# Nanobody loops at the surface of TruA

The target was tRNA pseudouridine synthase A (TruA) from Clostridia, possibly a single domain of it.

Target sequence: MRYKITVEYFGKNYSGWQTQKNGIGIQHVLESALSELLAQPVMVVGSGRTDAGVHAMGQVAHFDAQTPIPPEKIAFAANTVLPEDIKIKSCEPAPPDFHAQYGAKRKTYLYKTYVSRSASPLRDSHYAQIIPPVDIEAMRRSAKALIGKHDFIAFSASGRTVKTTVREIYRLDITENGDEIYFEIEGNGFLYNMVRIIVGTLVYVGKGKLPESITEEMLASGSRVTGGKTFPPQGLYLKDVTYQ

Starting nanobody, numbered sequentially along the chain: QVQLVESGGGPVEAGGSLRLSCAASGRTFIPFAMAWFRQAPGKEREFLSVLFWFLGRQSIADSVKGRFTMSRDPAKITVYLQMNGLKPEDTAVYYCAALSPRSPGSDSDESEYDDWGQGTQVTVSS

This is the structural model for those sequences.
């Protein structure tokens, strides 16, 4: 039987979704806990990789298993043994042809920042710092060019092992709450580091380091080197993945 | 790969006890299962025990059942092999190994284990 799970994790202590030479991935921990719990090898397939230090509110994955344990009890039991920074939020049966990666229709990312001259230890594991001043309206104007279907090669760190670099962004909202700025980006799929490059470029626009037209220029040229720096992973959250 | 390090070996008199330890060194490690094997002079490597990390389930080879037990310290990510009633026949190099959750075969089959320690010598005198 195939199962669909939604997973929340705090990525600080992990090498991302997959295990790397320098650290353990979220996938390994899930596979190990579920394999022991269900007394069989369990392979966990995620909707997509998250980089080292990136968080998730709603990563989606699937696995196959034969067990008399009801799906809701699988999540509950796994959570009693999983580390405090990884939790299965839900587990439900899925059709045999459900695929967490290939079936994904939309993903939503949230990027959290705070604006301060000095680092905030209480926020630095969950947010990226922006040194003031920053013009939020300039960022909103520049972000408009990114909405829609484009070749996003310029907003990719590598562009590797993909069939196409064309993607569609449906929504990009920039909101503020006190000294905090949030970027919420919804699209049909994202290239490697794409959200972090978008946020970094927009922040450089907001700081006056890049023109507001830089987003249009990057889309037209396909050149990554003219954009802002890739923003830190700890501000990034995979918020939601939908299959409808 | 994880680097596993065994400790606690050494000489002991027959009837005595030893506690072996195995911990990962280097990167952060959260095991799926950890096992002890031993290799006596001139013999093939022998499975002794396995402990599955998350629920703590263990399996002990019949040859040492009742004398050897495994345990773990979750805070230190360390497994132990408590060896009681030691006999000269227990003289061997003792190895710690880690099993991957993706391994399809038997948990007593040494070929299923990807990560190994260097081993620690246990010598039981009569």
């Amino acid at each position: 039987m195939r199962y669909k799970i939604t997973v929340e994790y705090f990525g600080k202590n992990y090498s991302g979704w997959q295990t790397q030479k320098n650290g353990i991935g979220i996938q390994h921990v899930l596979e190990s806990a579920l394999s022991e719990l269900l007394a069989q090898p369990v392979m966990v397939v995620g909707s997509g990789r998250t980089d080292a230090g990136v968080h998730a509110m709603g990563q989606v994955a699937h696995f196959d298993a034969q067990t008399p344990i009801p799906p809701e009890k699988i999540a509950f039991a796994a959570n009693t043994v999983l580390p405090e920074d990884i939790k299965i939020k839900s587990c439900e049966p899925a059709p045999p042809d459900f695929h967490a990666q290939y079936g994904a229709k939309r993903k939503t990312y949230l990027y959290k920042t705070y604006v301060s001259r000095s680092a905030s230890p209480l926020r630095d594991s969950h947010y990226a710092q922006i040194i003031p001043p920053v013009d939020i309206e300039a960022m909103r104007r520049s972000a408009k060019a990114l909405i829609g279907k484009h070749d996003f090669i310029a907003f990719s760190a590598s562009g590797r092992t993909v069939k196409t670099t064309v993607r569609e962004i449906y929504r990009l909202d920039i909101t503020e709450n006190g000294d905090e700025i949030y970027f919420e980006i919804e699209g049909n799929g994202f290239l490697y580091n794409m959200v972090r490059i978008i946020v970094g470029t927009l922040v450089y626009v907001g700081k006056g380091k890049l023109p507001e037209s830089i987003t249009e220029e990057m889309l037209a040229s396909g050149s990554r080197v003219t954009g802002g720096k890739t923003f830190p992973p700890q501000g990034l959250y995979l918020k939601d993945v939908t299959y409808q | 790969q994880v680097q596993l390090v065994e400790s606690g070996g050494g000489p002991v008199e027959a009837g005595g006890s030893l506690r072996l330890s195995c911990a990962a060194s280097g990167r952060t490690f959260i095991p799926f299962a950890m096992a002890w094997f031993r290799q006596a002079p001139g013999k093939e490597r022998e499975f002794l025990s396995v402990l599955f990390w998350f629920l703590g389930r263990q399996s002990i080879a019949d040859s040492v059942k009742g004398r050897f037990t495994m345990s773990r310290d979750p805070a230190k990510i360390t497994v132990y092999l408590q060896m009681n009633g030691l006999k000269p026949e227990d003289t061997a190099v003792y190895y710690c190994a880690a099993l991957s959750p993706r391994s399809p075969g038997s948990d007593s089959d040494e070929s299923e284990y990807d990560d190994w320690g260097q081993g620690t010598q246990v010598t039981v005198s009569s």

All structures here were computed, so every effect on binding is a prediction and none is a measurement.

## Aromatic and aliphatic residues of the CDR loops

The first variant, p.Phe54Tyr in the nanobody's CDR2, was predicted to weaken binding. The mutation added a polar hydroxyl to the ring. Neither the variant nor the starting nanobody could be placed reliably on the target, so no contacts explained the difference. The starting sequence remained the working design.

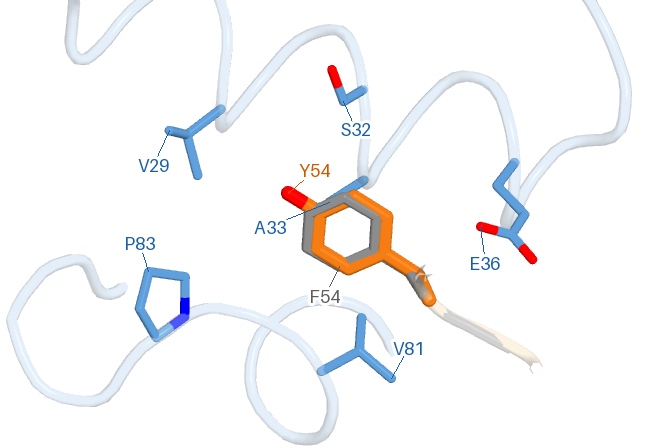
Nanobody p.Phe54Tyr is shown with the old side chain in gray, the new one in orange, and target Val29, Ser32, Ala33, Glu36, Val81 and Pro83 in blue. Here and below, any dashes link polar atoms that lie close in one sampled model; the description keeps to bonds found in a majority of the models.

For p.Phe32Asn in CDR1, the predicted effect was negative. A small polar amide replaced a large hydrophobic ring, but the binding mode stayed uncertain and the cause could not be traced. Phe32 was retained.

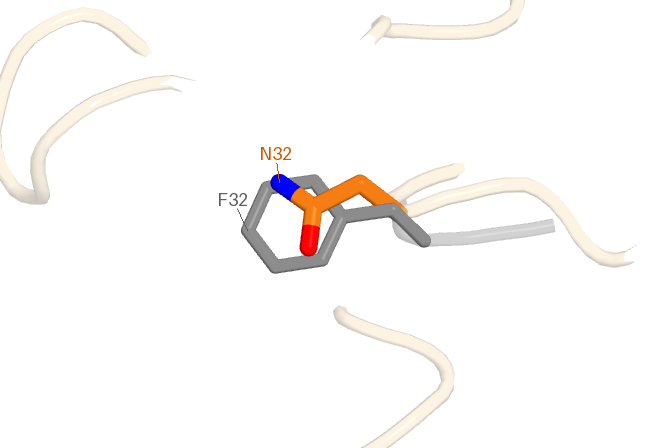
The site of p.Phe32Asn is shown on superposed nanobodies, with no target residue near enough to draw.

With p.Phe54Leu, predicted binding was weaker than for the working design. Leucine preserved the hydrophobic character of this CDR2 position while giving up the flat ring. Again there was no dependable complex to interpret, and the mutation was dropped.

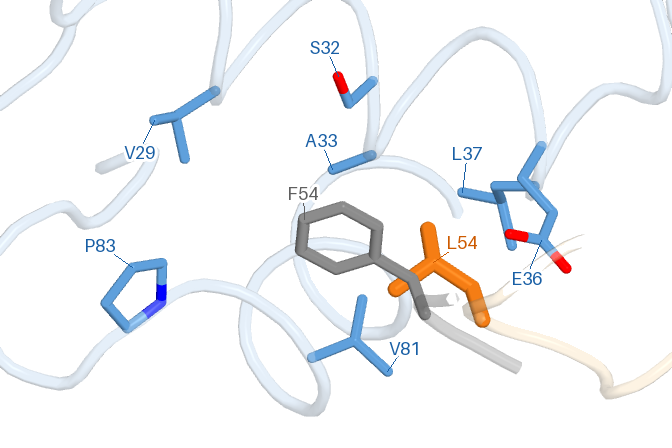
Nanobody p.Phe54Leu appears with target Val29, Ser32, Ala33, Glu36, Leu37, Val81 and Pro83.

In CDR3, p.Pro101Leu made the nanobody less likely to bind, by the model. Proline restricts the backbone, so replacing it may have loosened the loop, although no reliable structure supported that inference. Pro101 stayed.

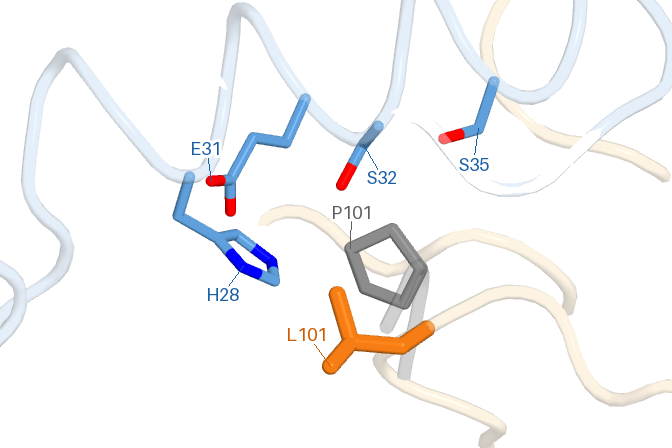
Nanobody p.Pro101Leu is drawn beside target His28, Glu31, Ser32 and Ser35.

The CDR1 mutation p.Phe29His was predicted to weaken binding and was set aside. It substituted a smaller, more polar ring, but the unresolved docking left the outcome unexplained.

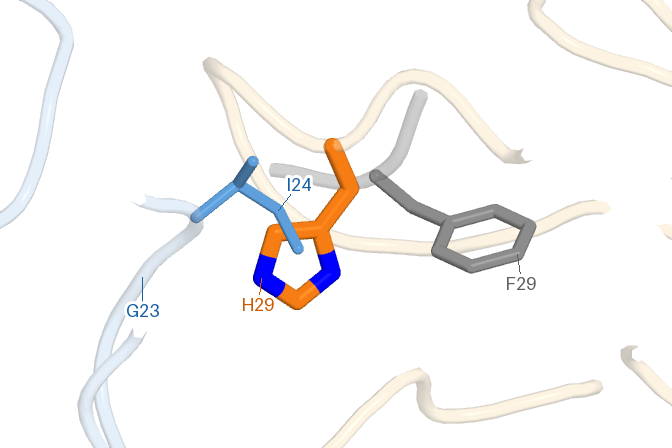
Nanobody p.Phe29His is shown with target Gly23 and Ile24.

Back in CDR2, p.Phe54Ile had a negative predicted effect, still without a trustworthy pose. Tyrosine, leucine and isoleucine had now each fared worse than phenylalanine, suggesting that neither aromaticity nor hydrophobicity alone sufficed here. The working design kept Phe54.

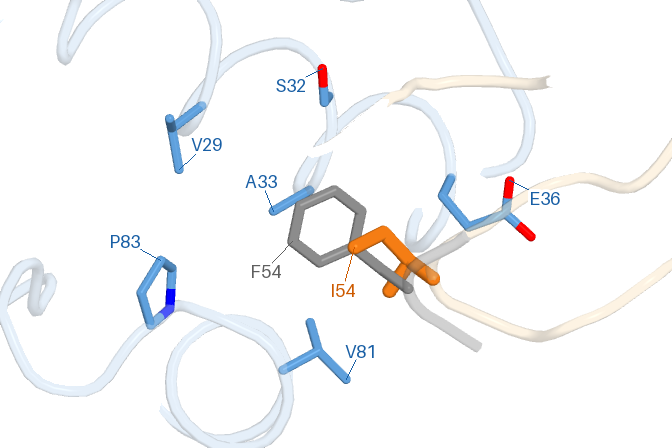
Nanobody p.Phe54Ile appears with target Val29, Ser32, Ala33, Glu36, Val81 and Pro83.

The combination p.Ile30Pro/p.Pro101Leu gave weaker predicted binding and was discarded. It introduced a proline into CDR1 and removed one from CDR3, and no settled interface emerged. Since Leu101 had already been unfavorable alone, the result said little about Pro30.

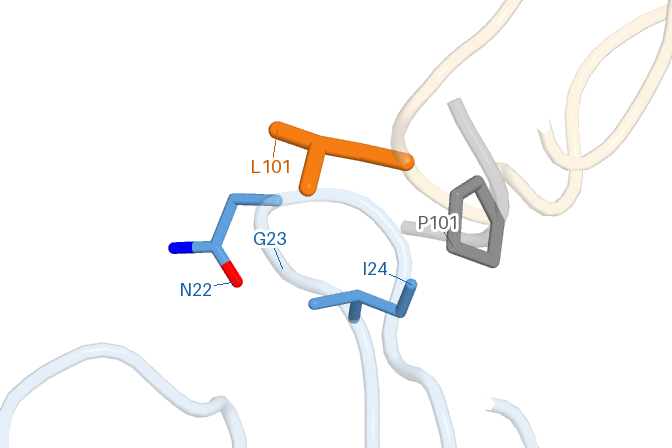
The p.Pro101Leu mutation is shown on superposed nanobodies, with target Asn22, Gly23 and Ile24.

## CDR3 and its neighboring loops

The variant p.Pro104Trp was predicted to strengthen binding greatly. Whereas the Pro104 nanobody had no well-defined position on the target, this one docked convincingly. Its CDR3 tryptophan lay against target Ser35, in a helix, and Ala39, Gln40 and Pro41 in the following loop.

An indole offers a broad face to small side chains and proline rings, and it plausibly anchored the nanobody here. Removing the proline may also have let CDR3 change shape. This variant became the working design.

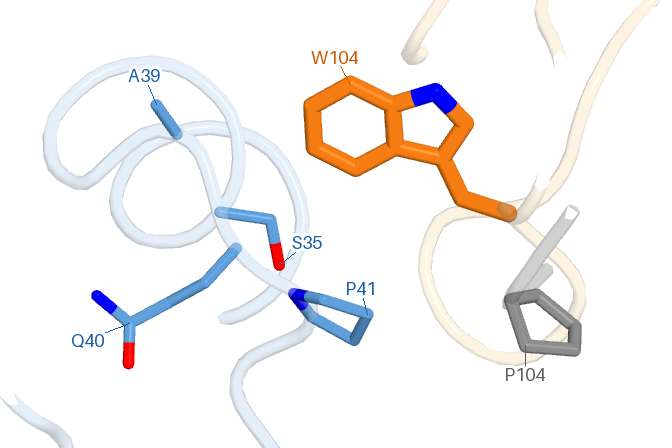
The p.Pro104Trp mutation is shown on superposed nanobodies, with target Ser35, Ala39, Gln40 and Pro41.

With p.Thr28Asn/p.Leu55Phe/p.Arg102Tyr, predicted binding was far weaker. In the working design, Thr28 of CDR1 only grazed target Ile24. Leu55 of CDR2 rested against target Glu36 and made a backbone hydrogen bond to it, while Arg102 of CDR3 formed a salt bridge with target Glu31.

The variant lost its defined pose. Tyrosine cannot replace arginine's positive charge, which made the missing salt bridge a reasonable suspect, but the three mutations were not separated. None was carried forward from this variant.

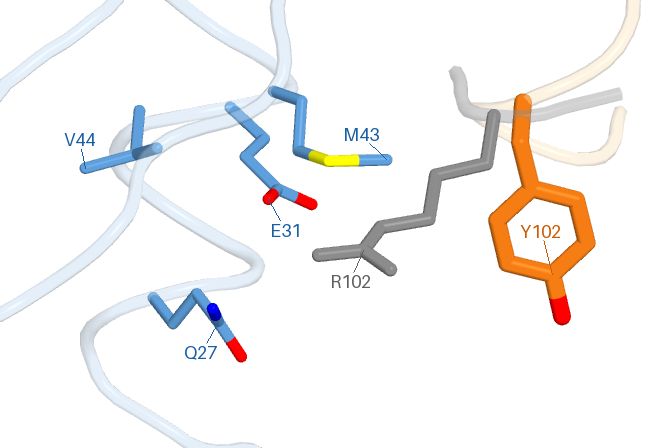
Nanobody p.Arg102Tyr is overlaid on the earlier pose, with target Gln27, Glu31, Met43 and Val44.

## CDR2 and the target surface around Glu36

The CDR2 pair p.Phe52Ile/p.Leu55Ile had a strongly negative predicted effect. Both original side chains had leaned on target Glu36, and Leu55 had also supplied its backbone hydrogen bond. After the exchange, the nanobody could no longer be positioned with confidence.

Although glutamate ends in a charge, its methylene groups provide a surface for hydrophobic packing. Isoleucine branches close to the backbone and may have covered that surface poorly or distorted the loop. Either mutation could have been responsible, and the working design was unchanged.

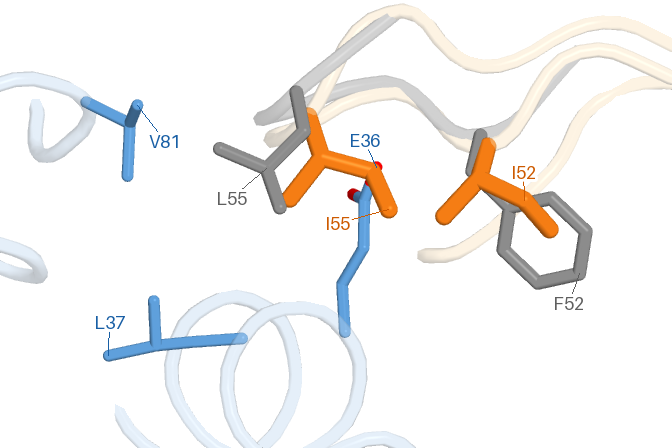
The p.Phe52Ile/p.Leu55Ile pair is overlaid on the earlier pose, with target Glu36, Leu37 and Val81.

The variant p.Thr28Leu/p.Leu55Phe/p.Gln58Thr was more likely to bind, by the model. Phe55 preserved both the packing and the backbone hydrogen bond with target Glu36, and it also reached target Leu37 and Val81. Leu28 settled against target Asn13, where Thr28 had merely brushed Ile24. Position 58 in CDR2 made no persistent contact with either side chain.

Extending a ring over exposed hydrophobic residues was a plausible source of the gain, though no mutation was isolated. Phe55 had also been present in the unfavorable variant containing Asn28 and Tyr102, so its company evidently mattered. All three mutations entered the working design.

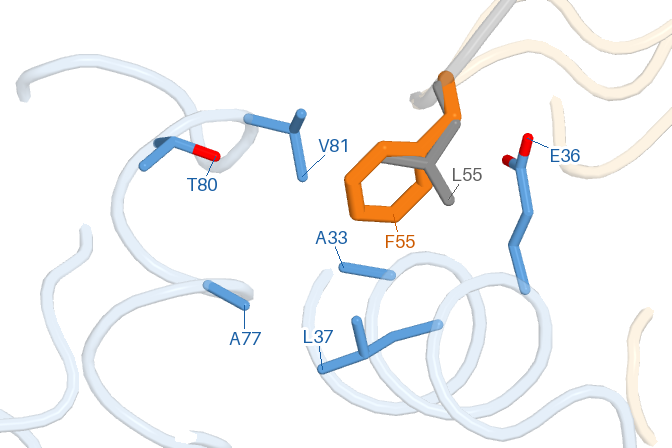
Nanobody p.Leu55Phe is shown with target Ala33, Glu36, Leu37, Ala77, Thr80 and Val81.

## CDR3 and CDR1 at the edges of the interface

For p.Asp107Asn in CDR3, predicted binding was stronger. Neither residue touched the target consistently, so direct contacts did not account for the result. Removing a negative charge may have eased repulsion from a site containing target Glu31 and Glu36, or it may have altered the loop's conformation. Asn107 was carried forward.

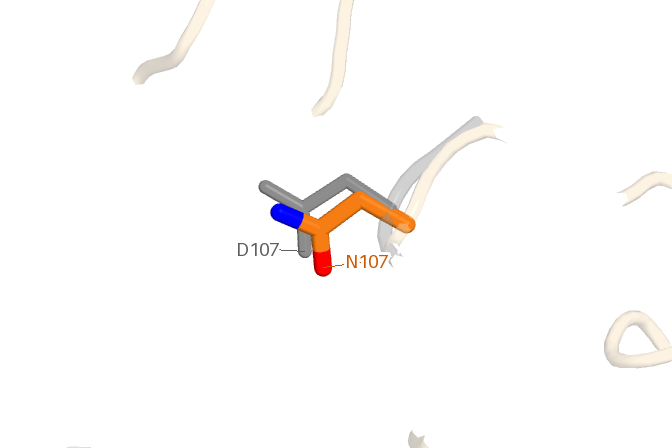
The site of p.Asp107Asn is shown, with no target residue within drawing distance.

The pair p.Phe29Arg/p.Glu112Leu was predicted to strengthen binding and joined the working design. Phe29 of CDR1 had made only glancing contact with target Ile24. Arg29 packed against that residue and hydrogen-bonded to the backbone of target Asn13. Elsewhere, nanobody Ile30 gained packing with target Val29, and Arg102 with target Glu31. Position 112 in CDR3 had no lasting target contact before or after.

Arginine can pack with its long aliphatic stem while donating a hydrogen bond at its tip, a reach that the histidine tried earlier lacked. However, Leu112 also removed a negative charge, so the improvement could not be assigned to Arg29 alone.

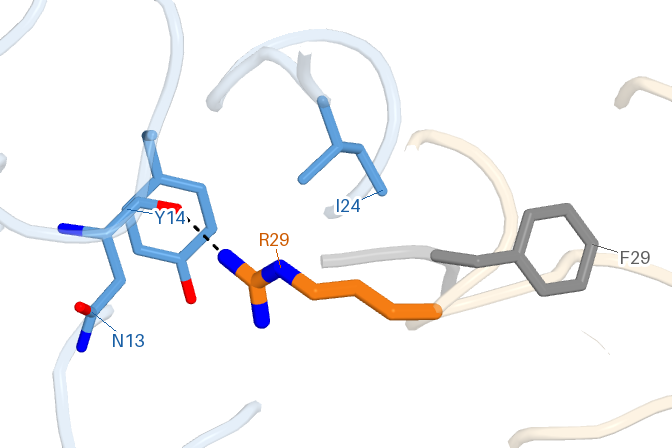
Nanobody p.Phe29Arg is drawn with target Asn13, Tyr14 and Ile24.

## CDR2 and the helical face around Ala33

The mutation p.Phe54Glu made the nanobody much less likely to bind, by the model. Phe54 had nestled against target Val29, Ser32, Ala33 and Val81, with a backbone hydrogen bond to Glu36. With glutamate there, no credible pose remained.

A carboxylate would be costly to bury in this largely nonpolar patch, particularly beside target Glu36. Together with the earlier tyrosine, leucine and isoleucine results, this suggested a preference for a flat, wholly nonpolar ring. Phe54 was retained.

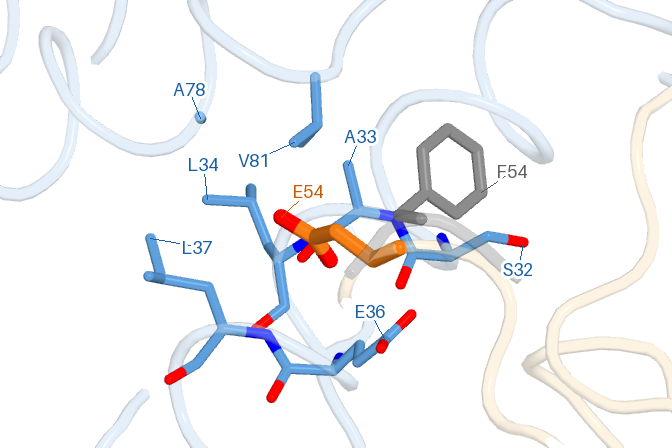
Nanobody p.Phe54Glu is overlaid on the earlier pose, with target Ser32, Ala33, Leu34, Glu36, Leu37, Ala78 and Val81.

## The assembled interface

The best design overall carried p.Thr28Leu/p.Phe29Arg/p.Leu55Phe/p.Gln58Thr/p.Pro104Trp/p.Asp107Asn/p.Glu112Leu. Its predicted binding was far stronger than that of the starting nanobody, and its interface was modeled with confidence.

Final sequence: QVQLVESGGGPVEAGGSLRLSCAASGRLRIPFAMAWFRQAPGKEREFLSVLFWFFGRTSIADSVKGRFTMSRDPAKITVYLQMNGLKPEDTAVYYCAALSPRSWGSNSDESLYDDWGQGTQVTVSS

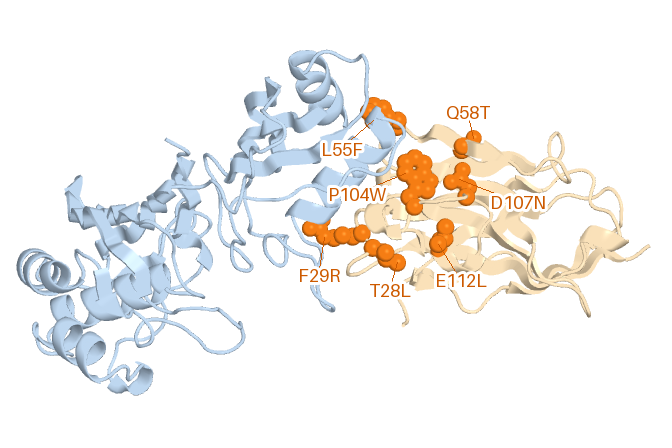
The final complex shows the target in pale blue and the nanobody in pale orange, with side chains that differ from the start as orange spheres.

The predictions favored a binder that covered the target's helical stretch from His28 to Leu37 with hydrophobic side chains, especially aromatic ones. Nanobody Phe54 occupied the patch formed by target Val29, Ser32, Ala33 and Val81, and Phe55 extended over Leu37. Both made backbone hydrogen bonds to target Glu36, against which nanobody Phe32 and Phe52 also packed. Pro101 rested on target Glu31 and Ser32. The clearest single gain came from a large ring at position 104, facing target Ser35 and the Ala39 to Pro41 loop.

Around this core, the favored design used long, positively charged side chains. Arg102 paired with target Glu31, Arg29 reached the backbone of target Asn13, and Arg27 lay against target Thr19 and Gly23. Nanobody Ile30 added hydrophobic contact with target Tyr14, Ile24 and Val29, plus a backbone hydrogen bond to His28. Neutral residues were favored over acidic ones at position 107 and, less certainly, at 112.

The predictions argued against replacing Phe54, above all with an acidic residue. They also disfavored Asn32, His29 and Leu101, although those were judged without a reliable pose. Isoleucines at 52 and 55 and the loss of Arg102 appeared risky, with the caution that each was tested only in combination.